Interviewer: A phenylalanine in the target's C-terminal loop stands out, ringed by side chains from the binder's helix and strands. The target is a type II toxin-antitoxin PemK/MazF family toxin from Candidatus Saccharibacteria, and its partner is a 68-residue minibinder.

Target sequence: MEEANLSVEEKRFLEWMERKERIHNVGRLPAISEREVWWVAVGENVGVEINGKSGRLSRPVLVYKKLSKFGFLGIPLTTQEHTGSWYVSFEFQGKMSYAALAQIRVMSVSRLYGNAIGQISRADFKAICKGFDSLYHFDFPAPLE

Starting binder: MIREVSASRYEEILARFREAAAGGDVELDVAEVPDDDDEDVMVVVVNPTKRRGGEELRGLYIYRVRRD

What kind of evidence do we have?

Designer: Every structure and outcome here is a computational prediction about the interface, not a measurement.

Interviewer: Binder loop residue D36 rests against target S68 and K69, hydrogen-bonding to the K69 backbone. Judge the D36S mutant: does binding drop?

Designer: Yes, predicted binding drops, and no reliable complex emerges. Serine may be too short to keep that hydrogen bond. The starting design remains the parent, on which the next mutant is built.

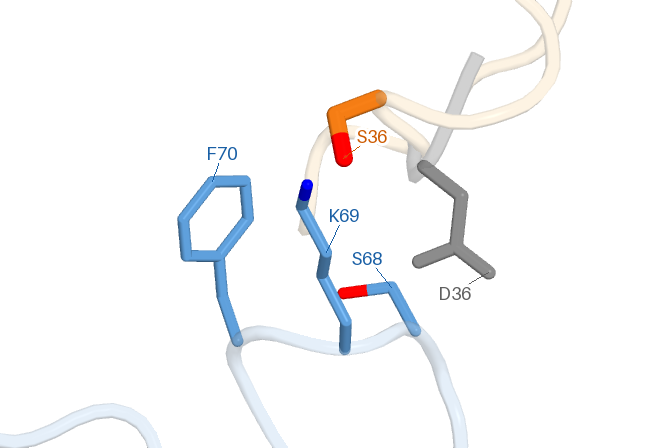
Binder substitution D36S beside target S68, K69 and F70, with the old side chain gray, the new one orange and target residues blue. Dashes in these pictures mark polar contacts in a single prediction; only those that persist from model to model count as bonds in the text.

Interviewer: Next come R3Y, F17V and R58Y. Binder R3 hydrogen-bonds to target E145, and helix residue F17 touches A142 and that prominent phenylalanine, F140, on the target. R58, on the binder's fourth strand, meets target W86, A102 and Y136. I claim this mutant binds better. Agree?

Designer: Disagree; it is predicted to bind worse, and its placement is uncertain. Lost arginine hydrogen bonds or thinner packing on target F140 could be responsible.

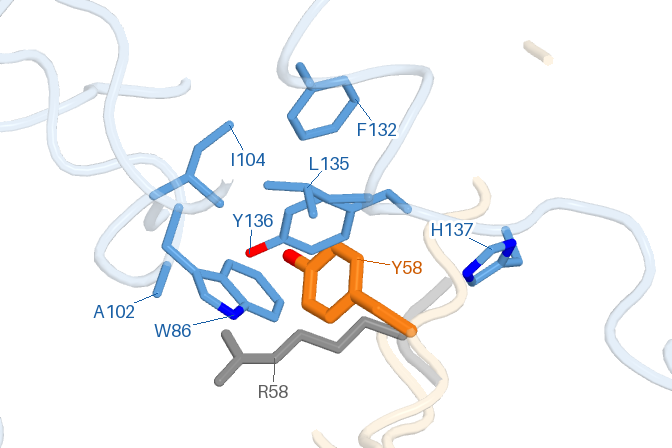
R58Y, overlaid on the parent's position, with target W86, A102, Y136 and their neighbors.

Interviewer: Binder strand residues V45 and I62 both touch target L67, and V45 also reaches target V106. Should I expect V45Q with I62E to boost binding?

Designer: No, expect a decline, with no convincing bound arrangement. Polar groups probably pay a price for shedding water against this hydrophobic patch, though neither substitution is isolated.

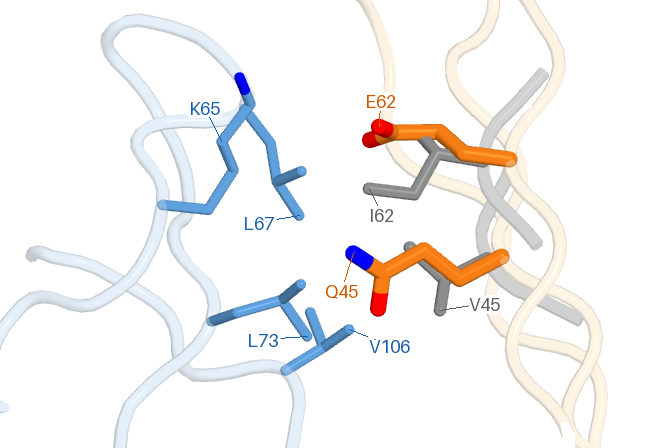
V45Q and I62E, overlaid on the parent's position, with target K65, L67, L73 and V106.

Interviewer: Binder D36 holds the target's K69 backbone, while L57, on the fourth strand, grazes target F140. How would D36E with L57N change engagement?

Designer: It weakens predicted engagement and leaves the docking unresolved. Both shorter and longer replacements accompany losses, suggesting aspartate's reach suits position 36, although L57N may contribute.

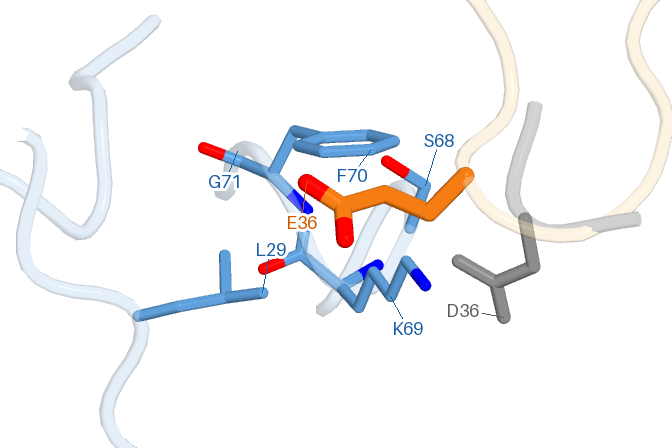
D36E, overlaid on the parent's position, near target S68, K69 and F70.

Interviewer: Binder loop residue D35 only brushes target S68 and F70, as binder L57 does target F140. Would D35I with L57E be worth keeping?

Designer: No, computed binding declines, and the binder has no dependable placement. Such faint original contacts don't explain the loss.

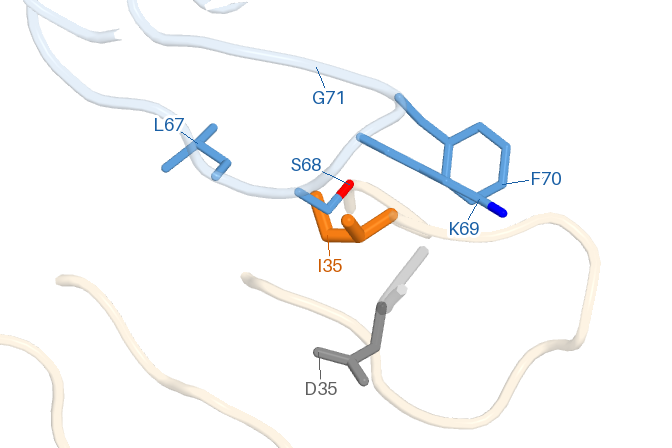
D35I, overlaid on the parent's position, beside target L67 through G71.

Interviewer: On the binder's helix, R9 touches target L144 and R16 touches target P143. Judge R9A with R16W: does binding drop?

Designer: No, it holds about steady in the prediction, so the parent stays. Tryptophan spreads over target F140, P141 and P143, while alanine nearly loses L144. The gain and loss may cancel.

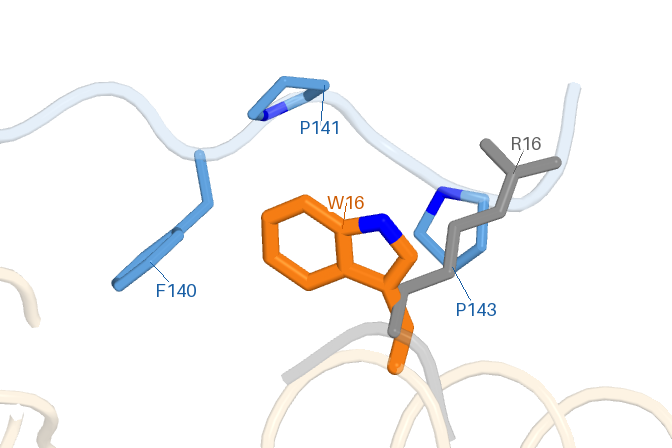
R16W with target F140, P141 and P143.

Interviewer: I13, in the same helix, leans on target P143. Suppose I claim that I13V alone beats the parent.

Designer: Agreed, it is predicted to bind far better, and it becomes the parent. Valine still touches P143, while binder V33 loses target L67. Trimming a methyl group might let the helix settle more comfortably, but the contacts don't explain so large a gain.

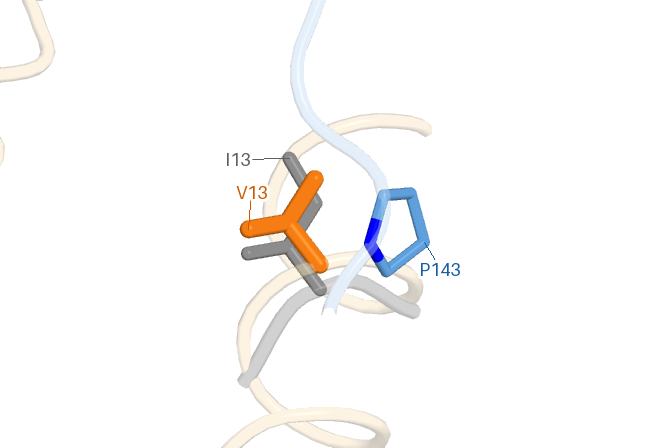
I13V beside target P143.

Interviewer: Binder E32, on the second strand, has no lasting target contact, and G59, on the fourth, skims target Y136, F138 and F140. Should E32A with G59A boost binding?

Designer: No, expect a large decline. A59 presses on target F138 and some contacts appear elsewhere, but binder V13 loses target P143, and binder R9 loses its salt bridge to target E145. The added methyl at 59 may displace the target's tail.

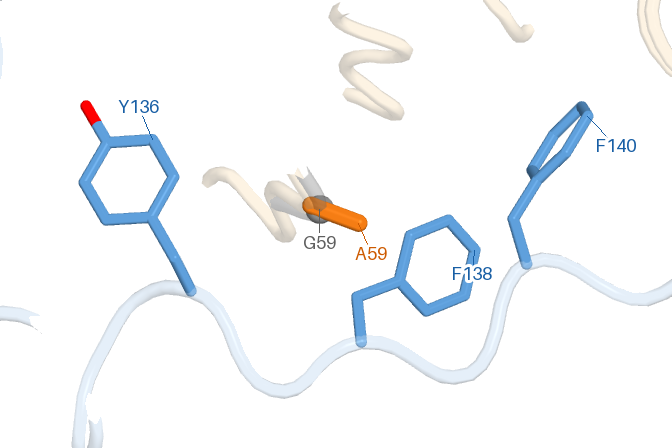
G59A with target Y136, F138 and F140.

Interviewer: Now take V13I, P48V and R58I. Binder V13 touches target P143, and third-strand P48 touches target F140. Binder R58 lies against target L135 and Y136, pairing backbones with H137 and F138. How does engagement change?

Designer: Modelled engagement weakens greatly, with no trustworthy complex. Undoing the favorable valine at 13 is a plausible cause, though the other substitutions may share the blame.

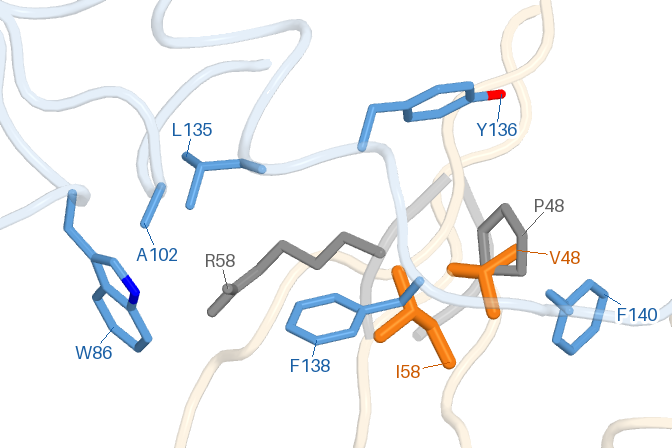
R58I and P48V with target W86, Y136, F138 and F140 among the residues drawn.

Interviewer: Binder E32 still lacks a steady partner, and R58 still sits against target L135 and Y136. Would E32A with R58F be worth adopting?

Designer: No, predicted binding falls sharply. Without a credible bound structure, the contacts can't say whether one substitution or the combination is responsible.

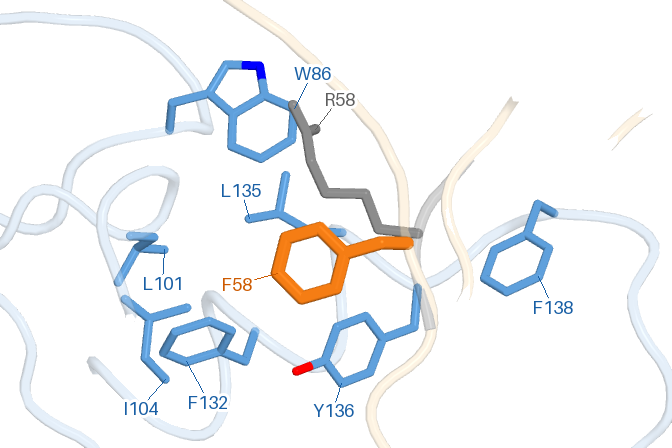
R58F amid target W86, L135, Y136 and nearby residues.

Interviewer: Binder R16 contacts target P143, and A31, on the second strand, contacts target V106. Judge R16I with A31V: does binding drop?

Designer: Yes, steeply, in the prediction. Both positions keep their partners, but binder V33 loses target F70 and binder L60 loses target L73. Extra bulk at 31 might lift the sheet, though R16I could also matter.

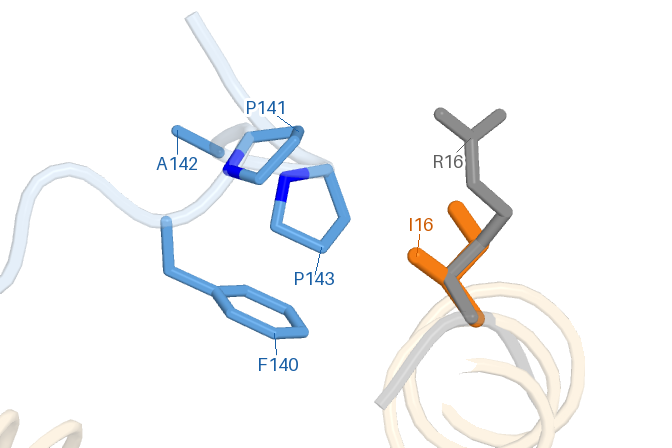
R16I beside target F140 through P143.

Interviewer: Consider E4D, P48V and R58F. Binder E4, on the first strand, has no stable contact; P48 meets target F140, and R58 meets target L135 and Y136. My claim is that this beats the parent.

Designer: I agree; predicted binding improves, and all three carry forward. V48 keeps target F140, while F58 preserves its packing and backbone pairing and adds target W86 and A102. Binder V5 gains target L144, and binder I62 gains target K65. A phenyl ring plausibly suits the aromatic pocket, and valine suits a strand. Yet R58F and P48V each appear in a much poorer mutant, so context seems to matter.

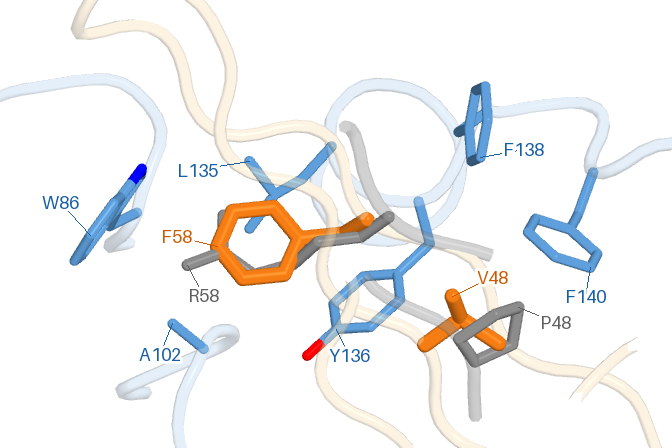
R58F and P48V with target W86, A102, L135, Y136, F138 and F140.

Interviewer: In the binder's helix, E12 has no regular partner and A20 touches target F140. Binder P34 rests on target F70, its backbone hydrogen-bonded to S68. Should I expect a boost from E12T, A20E and P34R?

Designer: No, expect little change, and the parent stays. T12 just grazes target P143, and the other two keep their contacts. Position 34 may be tolerant because its hydrogen bond uses the backbone.

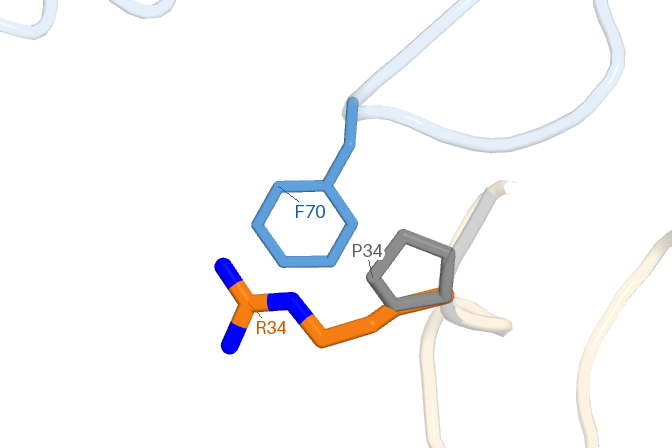
P34R beside target F70.

Interviewer: Neither Y10 in the binder's helix nor E32 in its sheet consistently touches the target. How would Y10F with E32A change engagement?

Designer: It strengthens predicted engagement, giving a new parent. Neither residue gains a contact, but binder N47 now hydrogen-bonds to the target's I104 backbone, while binder V33 loses target F70. The effect is presumably indirect, and E32A's earlier appearances argue against calling it helpful everywhere.

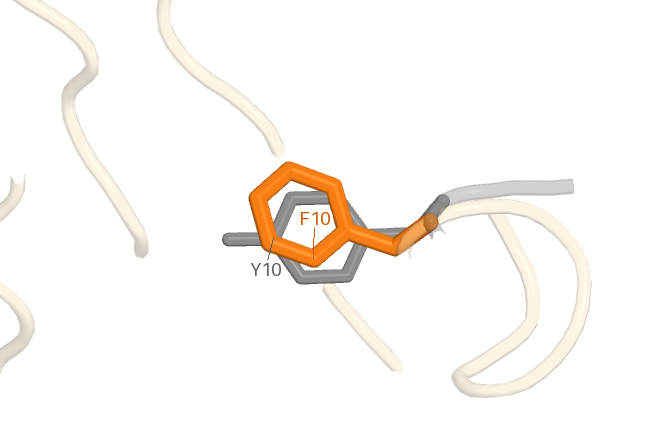
Y10F, with no target residue near enough to draw.

Interviewer: Binder D35 lightly touches target S68 and F70, and fourth-strand E56 lies against target W86. Would D35E with E56L be worth keeping?

Designer: Yes, computed binding improves, and this becomes the parent. L56 keeps target W86, E35 skims target L67, S68 and F70, and binder D37 gains a salt bridge to target K69. Leucine probably suits the tryptophan ring better than a carboxylate does, but either substitution could drive the gain.

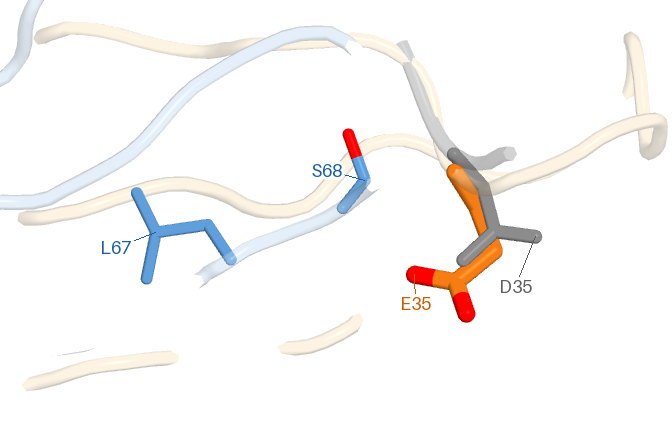
D35E near target L67 and S68, with the previous binder overlaid on the new arrangement.

Interviewer: On the binder's third strand, M42 touches target W16, and V45 touches target L67, L73 and V106. Judge M42Y with V45I: does binding drop?

Designer: Yes, it is predicted to drop. I45 keeps the same partners, but Y42 loses target W16. Flexible methionine may fit where a rigid ring cannot, though crowding by isoleucine is also possible.

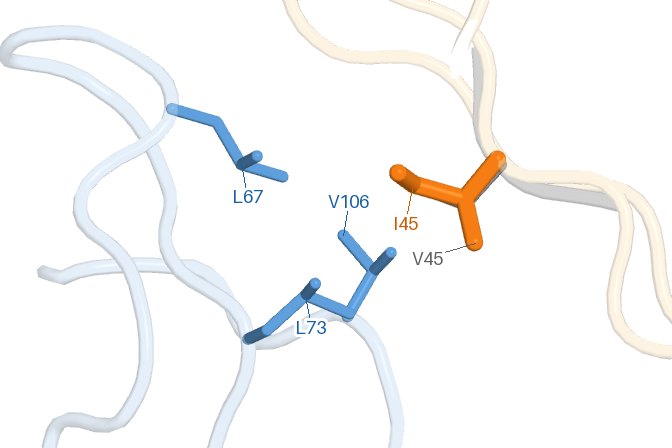
V45I with target L67, L73 and V106.

Interviewer: Which design comes out best overall?

Designer: The one carrying E4D, Y10F, I13V, E32A, D35E, P48V, E56L and R58F. It is predicted to bind far better than the start, with a confidently modelled interface.

Final binder: MIRDVSASRFEEVLARFREAAAGGDVELDVAAVPEDDDEDVMVVVVNVTKRRGGELLFGLYIYRVRRD

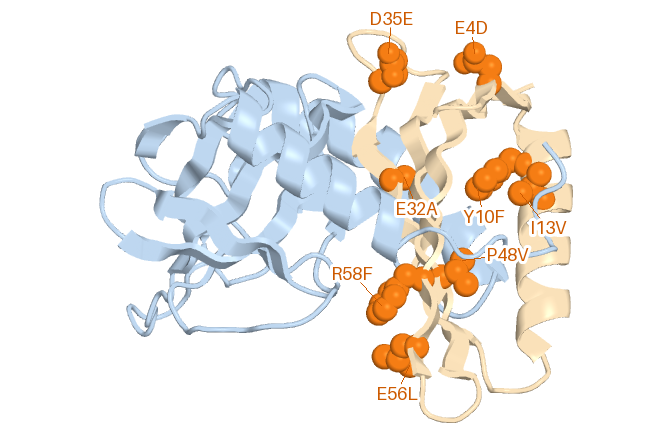
The whole final complex, with the target pale blue, the binder pale orange and side chains that differ from the start as orange spheres.

Interviewer: So what does this target want from a binder?

Designer: The predictions favor a hydrophobic sheet face held by backbone hydrogen bonds. Binder F58 pairs with target H137 and F138 while its ring sits among W86, A102, L135 and Y136, and binder L56 and L60 extend that nonpolar surface. Compact binder residues A31, V33, V43 and V45 cover target L67, L73 and V106, and binder M42 reaches target W16. Target F140 is enclosed by binder F17, A20, V26, V48 and Y61.

They also favor valine over isoleucine at binder position 13, the only gain traced to a single substitution, and an acidic binder loop, with D36 and D37 holding target K69.

They disfavor replacing binder D36 or making positions 45 and 62 polar together. Mutants with more bulk at 31, 45 or 59, or a polar residue at 57, also fare worse, though always alongside other substitutions. Even phenylalanine at 58 is favored only in some company, so each combination needs judging as a whole.